Scientist: The target is a transporter from Clostridium: MGNLISPSPISAPPNSIPSKSRGYNNIDLTGVNINGNALKGLMFKPIYMWLRDGTEFWCWISYIFSPHLGGFMWDGFRWINFEVDLRKIDVYSD

The starting antibody Fv is: VH: QVQLVQSGAEVKKPGSSVKVSCKASGYTSNNYIFSWVRQAPGQGLEWMGRILQSKGTTNYAQKFQGRVTITADKSTSTAYMELSSLRSEDTAVYYCARYSLVRSPGEDVEYWGQGTTVTVSS VL: QSVLTQPPSASGTPGQRVTISCSGSSSIMRKDDINWYQQLPGTAPKLLIYDDSYRPRGVPDRFSGSKSGTSASLAISGLQSEDEADYYCAATDPGGIYTVFGGGIKLTVL

Folding the sequences together gives this model.
């Protein structure tokens, strides 16, 4: 199912930021987590994420426990732990 | 622990400008949003605008569009709010707040400064 | 535009449970992101509840939040004299950018 030891990011994320317009929309039309399965396929690798409030960052998803996901986010210098509500995610891209 | 410390009280004449600072201490990141909220004496809270620190993107309440300028200095973790063409109705306590939809362990959801009293009188 | 409406005042007696309300349009109330703030006299607002029902660290569990339809509620159980304060609800617009505060409600503890 997964590794016996969860993978962690060991290098900086890609230098280039993906285009938001070519990312996947994370629309919560009914309050149900519609994109949870798609995000499971993007775990344990760098992905770029845009939140509803305009924040954006590289992250590394280590877990998805509805209504949250978390793992590591890039703060500009290093990977730090983070968590976010799935419904606050606007767009994501690998 | 993160603390937001604002600049001291100001007394201003009508028609002038005021610039209030808000310095965050503790661990810093480029992923935070600084917001400015004011409160006139005996009145409620009024949102003025915000800045996304990482991109410098600002958004202002329509009431303040054209009079307010919000900036940030990433190297010092300081946000600024400048309000121009001051009137007596701008007399208020001005608060900064820092938040993000994303959190690190041990971080509070939202931090507020102590407030800065701005008095506009002739 | 989006408006959050609160009654101007409420009251309760020590030890009771009081519920204070906040209502708005369906567009602003359709997301699970109503915040509640307490403001004691002469102090900055303090976040009590975020995202409708979550308590930040350090907020007693006698404060609780809920939302149903276009109405959000803050409940305070075991009311204490120290709870006498102004209470504000707040939300973001549907785009997640602009914040709106309710007009505030003055809670008096009799």
């Amino acid at each position: 199912m997964g590794n016996l030891i969860s993978p962690s990011p060991i290098s900086a994320p890609p230098n280039s930021i993906p285009s938001k317009s070519r990312g996947y929309n994370n629309i919560d039309l009914t309050g149900v987590n519609i994109n949870g399965n798609a995000l499971k396929g993007l775990m344990f690798k760098p992905i770029y994420m845009w939140l509803r409030d305009g924040t954006e960052f590289w992250c590394w998803i280590s877990y998805i426990f509805s209504p949250h996901l978390g793992g590591f986010m890039w703060d500009g210098f290093r990977w730090i732990n983070f968590e976010v509500d799935l419904r606050k995610i606007d767009v994501y891209s690998d | 622990q993160v603390q937001l410390v604002q600049s001291g009280a100001e007394v201003k004449k009508p028609g002038s400008s005021v610039k209030v600072s808000c310095k965050a201490s503790g661990y810093t990141s480029n992923n935070y949003i600084f917001s400015w909220v004011r409160q006139a004496p005996g009145q409620g809270l009024e949102w003025m605008g915000r800045i996304l620190q990482s991109k410098g993107t600002t958004n202002y309440a329509q009431k303040f569009q054209g009079r307010v300028t919000i900036t940030a200095d990433k190297s010092t973790s300081t946000a600024y709010m400048e309000l121009s063409s001051l009137r007596s109705e701008d007399t208020a306590v001005y608060y900064c707040a820092r938040y993000s939809l994303v959190r690190s362990p041990g971080e509070d959801v939202e931090y507020w400064g102590q407030g800065t009293t701005v008095t506009v009188s002739s | 535009q989006s408006v959050l409406t609160q009654p101007p005042s409420a009251s309760g007696t020590p030890g009771q449970r009081v519920t204070i309300s906040c209502s708005g349009s369906s567009s602003i109330m359709r997301k699970d992101d109503i915040n509640w703030y307490q403001q004691l006299p002469g102090t900055a607002p303090k976040l009590l509840i975020y995202d409708d029902s979550y308590r930040p660290r350090g907020v007693p569990d006698r404060f609780s939040g809920s939302k149903s339809g276009t109405s959000a509620s803050l409940a305070i159980s075991g009311l204490q004299s120290e709870d006498e304060a102004d209470y504000y609800c707040a939300a973001t617009d549907p785009g997640g950018i602009y914040t709106v505060f309710g007009g505030g409600i003055k809670l008096t503890v009799l």

All structures and binding outcomes here are computational estimates, and none has been measured.

With each chain numbered sequentially, H: and L: marking the heavy and light chains, and target residues unprefixed, what does H:Arg103Val do?

Colleague: H:Arg103, in CDR-H3, forms a backbone-to-backbone hydrogen bond with Glu83. Predicted affinity is essentially unchanged. Valine keeps that bond, which needs no particular side chain, so arginine probably adds little here. The starting design remains the parent sequence.

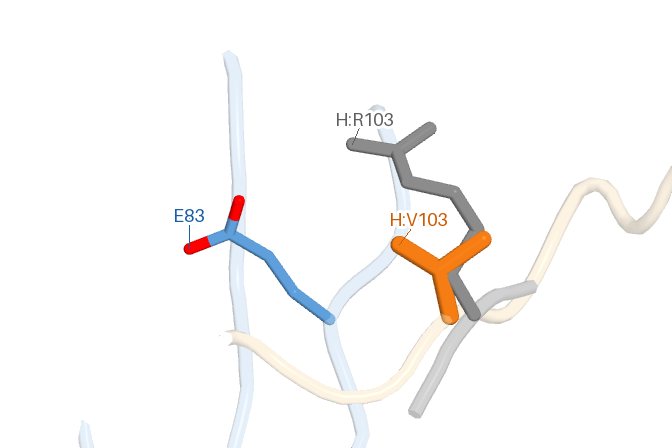
H:Arg103Val is shown beside Glu83, with the old side chain gray, the new one orange and the target residue blue. Each close-up shows one of several predicted models, with close polar atoms joined by dashes; only those that persist from model to model count as bonds in the text.

Scientist: What about H:Ser29Phe?

Colleague: This CDR-H1 serine only grazes Asp75. The substitution is computed to be neutral and is set aside. Phenylalanine rests against Met73 and L:Tyr54 meets Pro67, but H:Tyr27 loses its hydrogen bond to Asp75 and its contact with Ile80. The gains and losses may cancel.

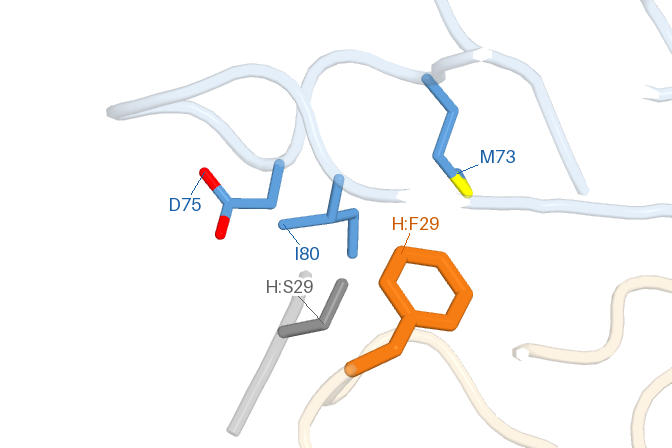
H:Ser29Phe is shown with Met73, Asp75 and Ile80.

Scientist: How does H:Arg103Asn fare?

Colleague: It replaces the same arginine whose backbone pairs with Glu83, and is expected to leave affinity about where it was. The backbone bond survives, and L:Asp33 gains a salt bridge to Arg87. Charged, branched and small polar side chains perform alike, suggesting that the main chain does the work. The parent keeps arginine.

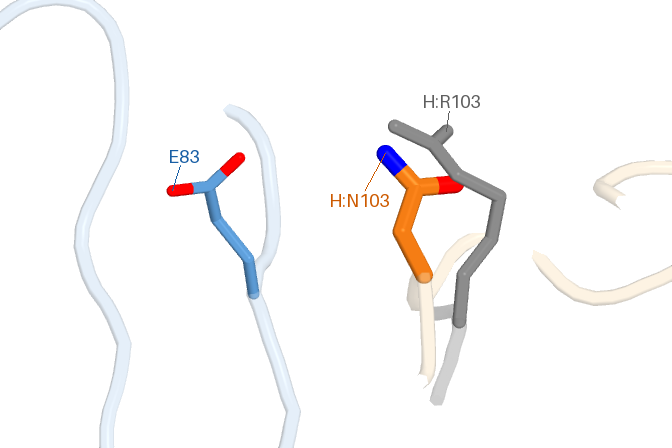
H:Arg103Asn is shown next to Glu83.

Scientist: And H:Tyr27Phe?

Colleague: In CDR-H1, the tyrosine hydrogen-bonds to Asp75 and lies against Ile80. Predicted affinity holds steady without its hydroxyl. Phenylalanine has no lasting target contact, while L:Asp33 pairs with Arg87 and L:Tyr54 meets Pro67. Either the tyrosine's contacts are worth little or the light chain compensates. The substitution is not retained.

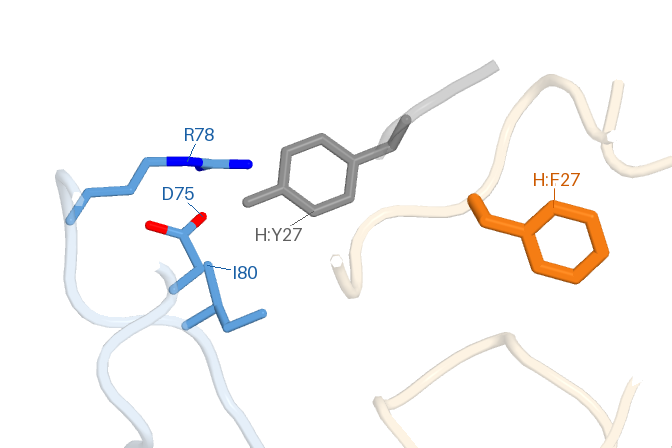
H:Tyr27Phe is shown with Asp75, Arg78 and Ile80.

Scientist: What happens with H:Lys55Arg?

Colleague: This CDR-H2 lysine leans on Glu56 and forms a salt bridge with it. The exchange is computed to make little difference. Arginine preserves the bridge without the packing, and L:Asp33 again pairs with Arg87. Either positive side chain seems able to serve this glutamate, and lysine stays.

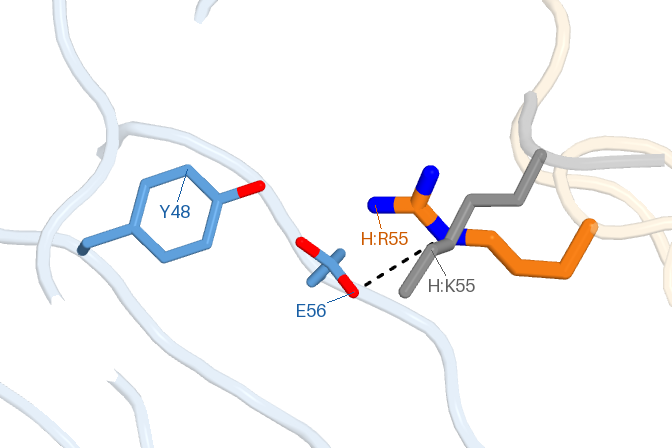
H:Lys55Arg is shown near Tyr48 and Glu56.

Scientist: On the light chain, what does L:Asp32Glu do?

Colleague: The aspartate, in CDR-L1, has no consistent partner on the target. No real change in affinity is expected. Glutamate carries the same charge one carbon farther out and still finds no partner, which probably accounts for the result. Elsewhere, H:Arg103 gains a salt bridge to Glu83 and H:Tyr27 loses its bond to Asp75. The parent sequence stands.

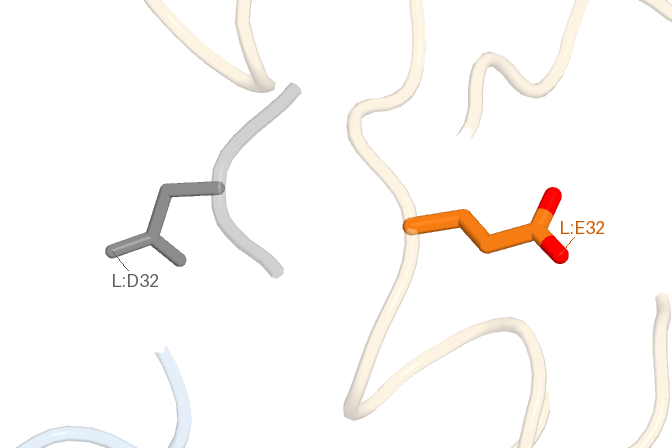
L:Asp32Glu is shown with the old binder laid onto the new pose and no target residue near enough to draw.

Scientist: What about H:Val102Ile?

Colleague: This CDR-H3 valine sits against Leu51, Phe57, Met73 and Phe82, a hydrophobic patch on the target's strands. Predicted affinity increases greatly, and this design becomes the parent sequence. Isoleucine touches the same residues. It keeps valine's branching near the backbone and adds a carbon, so it probably fills the patch more snugly and shields more nonpolar surface from water.

The surroundings shift too. H:Arg103 settles against Glu83 and L:Asp33 bridges to Arg87, while H:Tyr27 leaves Ile80 and H:Ser104 loses its hydrogen bond to the Asn81 backbone. The Arg87 bridge also appears in neutral designs, so it is unlikely to explain the gain alone.

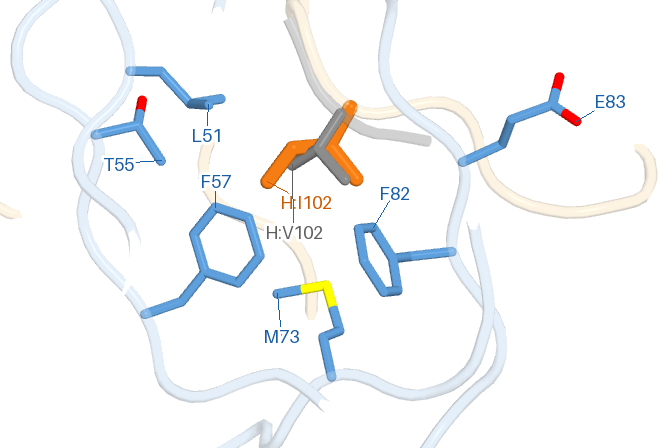
H:Val102Ile is shown among Leu51, Thr55, Phe57, Met73, Phe82 and Glu83.

Scientist: How does L:Pro94Leu fare?

Colleague: The proline, in CDR-L3, just brushes Arg52. The substitution is computed to be favorable and joins the parent sequence. Leucine lies against Arg87 in a target helix, and H:Leu52 gains contact with Asp53, although L:Gly95 loses its backbone bond to that aspartate. Arginine has a nonpolar stem beneath its charged tip, and leucine may reach that surface where proline cannot. Removing the proline ring could also let the loop settle differently.

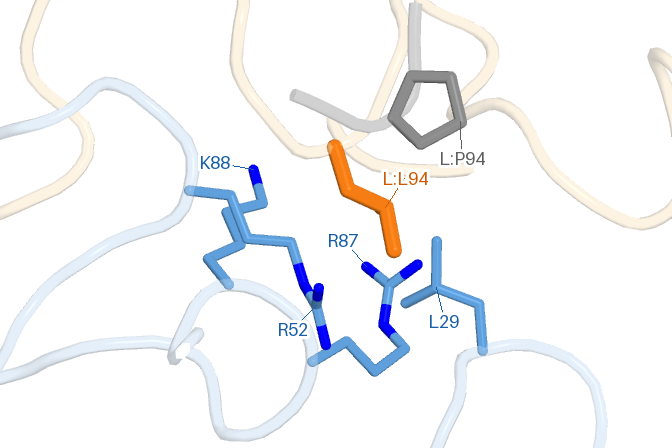
L:Pro94Leu is shown with Leu29, Arg52, Arg87 and Lys88.

Scientist: And L:Ile97Lys?

Colleague: Farther along CDR-L3, this isoleucine makes only glancing contact with Arg52. Predicted affinity stays level with the new parent. Lysine hardly reaches Arg52 either, though L:Leu94 adds contact with Lys88. The position is probably too peripheral for the added charge to matter, and isoleucine remains.

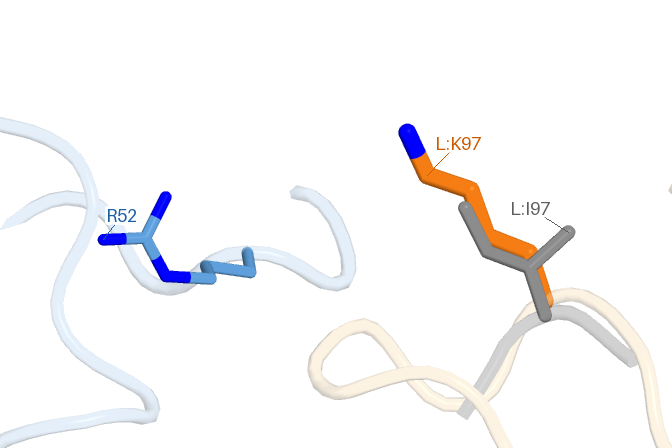
L:Ile97Lys is shown near Arg52.

Scientist: What does H:Ser104Leu do?

Colleague: In the current parent, this CDR-H3 serine scarcely meets Asn81. Leucine is expected to enhance affinity and is carried forward. It packs against Ile80 and Phe82, while H:Ser29 gains a hydrogen bond to Asp75 and L:Leu94 reaches Lys88. Since H:Ile102 also touches Phe82, the likely benefit is a broader hydrophobic contact, obtained by replacing a polar side chain that was doing little.

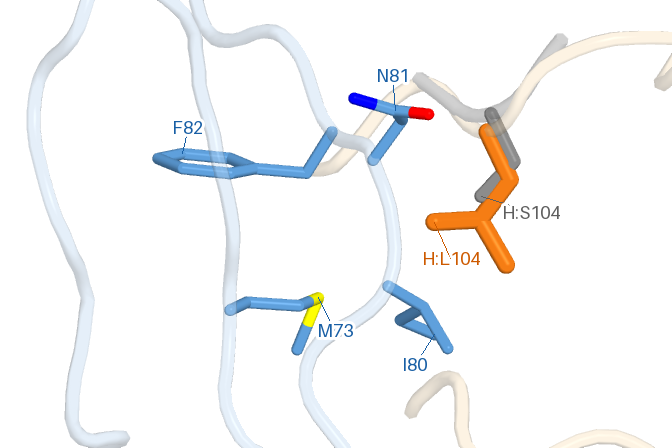
H:Ser104Leu is shown with Met73, Ile80, Asn81 and Phe82.

Scientist: What happens with H:Leu101Asn?

Colleague: This CDR-H3 leucine touches Leu51, Asp53 and Lys88. The computed effect is negligible, so leucine stays. Asparagine gives up Leu51, keeps Lys88 and hydrogen-bonds to Asp53. Also lost are the bond from H:Asn31 to Thr55 and the packing of H:Leu52 on Asp53 and L:Leu94 on Lys88. Where nonpolar and charged surfaces meet, a new hydrogen bond may make up for lost packing.

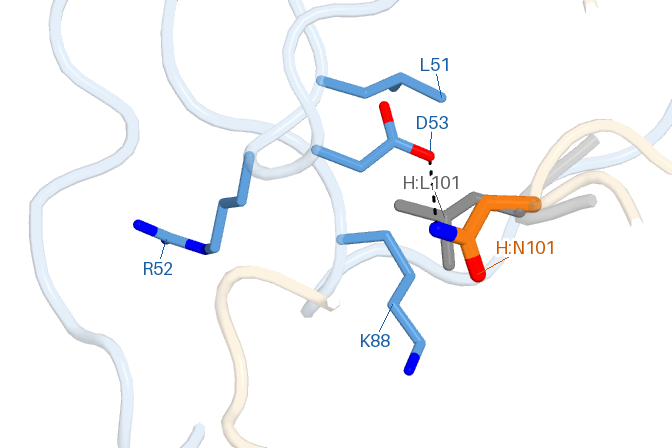
H:Leu101Asn is shown among Leu51, Arg52, Asp53 and Lys88.

Scientist: How does H:Ser29Phe fare on this parent?

Colleague: The serine now rests on Asp75 and hydrogen-bonds to it. Once again, predicted affinity hardly moves. Phenylalanine reaches Met73 and Ile80, but H:Leu104 loses Ile80 and H:Asn31 loses its bond to Thr55. The ring may largely be taking over surface that CDR-H3 already covers. Serine is kept.

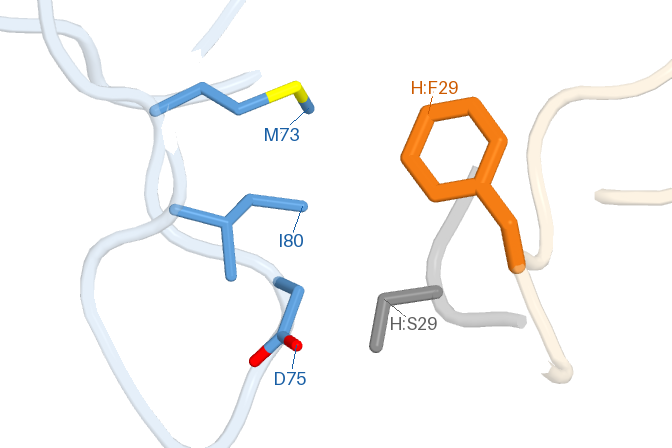
H:Ser29Phe is shown beside Met73, Asp75 and Ile80.

Scientist: What about H:Ile33Leu?

Colleague: This CDR-H1 isoleucine lies against Asp53. Its isomer is computed to be about equivalent and is not adopted. Leucine makes the same contact, so the exact branching appears unimportant here. H:Ser29 lets go of Asp75 and H:Asn31 loses its bond to Thr55, hinting that these polar contacts contribute little.

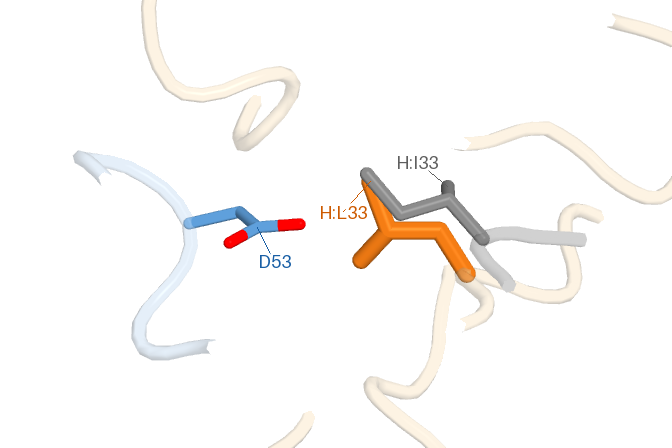
H:Ile33Leu is shown next to Asp53.

Scientist: And L:Gly95Ser?

Colleague: The glycine, in CDR-L3, skims Arg52 and Asp53. Affinity is expected to remain much the same. Serine makes firmer contact with Arg52, but the added surface is probably too small to count. The parent retains glycine.

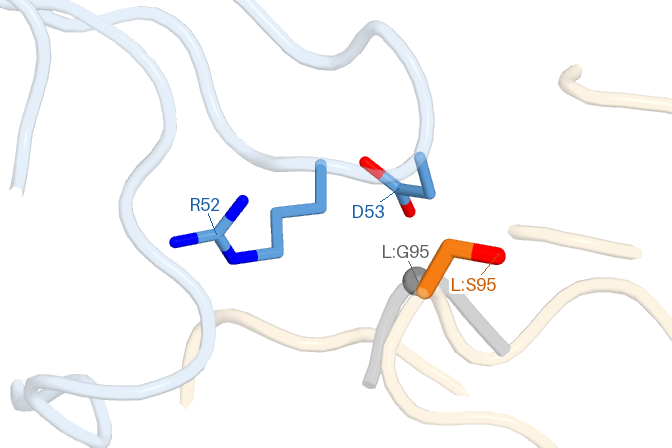
L:Gly95Ser is shown with Arg52 and Asp53.

Scientist: What does L:Leu94Tyr do?

Colleague: This CDR-L3 leucine now lies against Arg52, Arg87 and Lys88. Predicted affinity is comparable with tyrosine, and leucine stays. Tyrosine leaves Arg87 and Lys88, packs against Arg52, and hydrogen-bonds to both Arg52 and the backbone of Leu29. L:Gly95 regains its backbone bond to Asp53 and H:Ile102 reaches Thr55, while H:Leu52 loses Asp53. Both side chains reach farther than proline, and they seem to earn a similar return through different contacts.

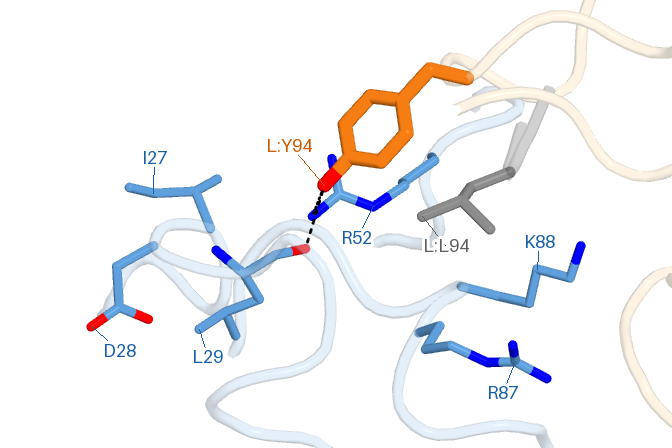
L:Leu94Tyr is shown with Ile27, Asp28, Leu29, Arg52, Arg87 and Lys88.

Scientist: What happens with H:Leu101Phe?

Colleague: This is the CDR-H3 leucine between Leu51, Asp53 and Lys88. The substitution is computed to be neutral and is left out. Phenylalanine keeps those partners, but Lys88 loses its salt bridge with L:Asp51 and its contact with L:Leu94. Any benefit from the larger ring may be offset by those losses. With asparagine also tolerated, the position looks permissive.

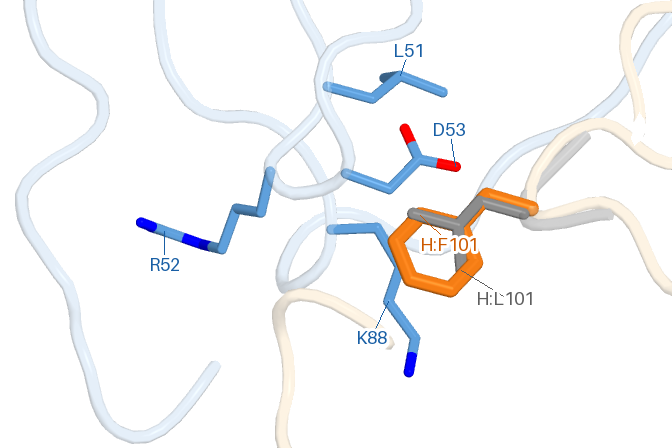
H:Leu101Phe is shown among Leu51, Arg52, Asp53 and Lys88.

Scientist: Which design ranks highest overall?

Colleague: The one carrying H:Val102Ile + L:Pro94Leu + H:Ser104Leu, whose predicted affinity is far above that of the start, although several variants of it perform about as well.

Its sequence is: VH: QVQLVQSGAEVKKPGSSVKVSCKASGYTSNNYIFSWVRQAPGQGLEWMGRILQSKGTTNYAQKFQGRVTITADKSTSTAYMELSSLRSEDTAVYYCARYSLIRLPGEDVEYWGQGTTVTVSS VL: QSVLTQPPSASGTPGQRVTISCSGSSSIMRKDDINWYQQLPGTAPKLLIYDDSYRPRGVPDRFSGSKSGTSASLAISGLQSEDEADYYCAATDLGGIYTVFGGGIKLTVL

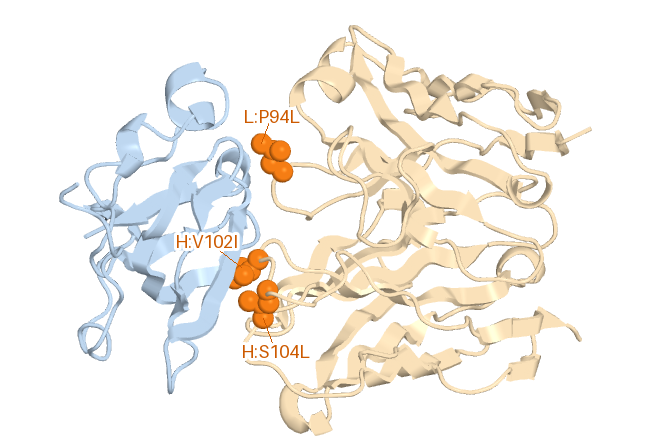
The whole final complex is shown with the target pale blue, the binder pale orange and the side chains that differ from the start as orange spheres.

Scientist: So what does this target want from a binder?

Colleague: Above all, the predictions favor close hydrophobic packing from CDR-H3. Isoleucine at H:102, against Leu51, Phe57, Met73 and Phe82, gives the largest computed gain, and leucine at H:104 extends that contact to Ile80. At L:94, they favor a side chain with more reach than proline, either leucine along Arg52, Arg87 and Lys88 or tyrosine hydrogen-bonded to Arg52.

Around this core, the modelled interface has a positive charge at H:55 facing Glu56, aspartates at L:33 and L:51 facing the basic stretch of Arg87 and Lys88, and a backbone bond from H:103 to Glu83. No design isolates how much those features contribute. H:101 and H:103 both accept quite different side chains.

No substitution here is computed to be clearly unfavorable, so the main things to avoid are the lower-ranked starting residues: valine at H:102, serine at H:104 and proline at L:94. The predictions also offer no reward for adding charge at the fringe, as at L:97, or for aromatic bulk that costs neighbors their contacts, as at H:29 and H:101.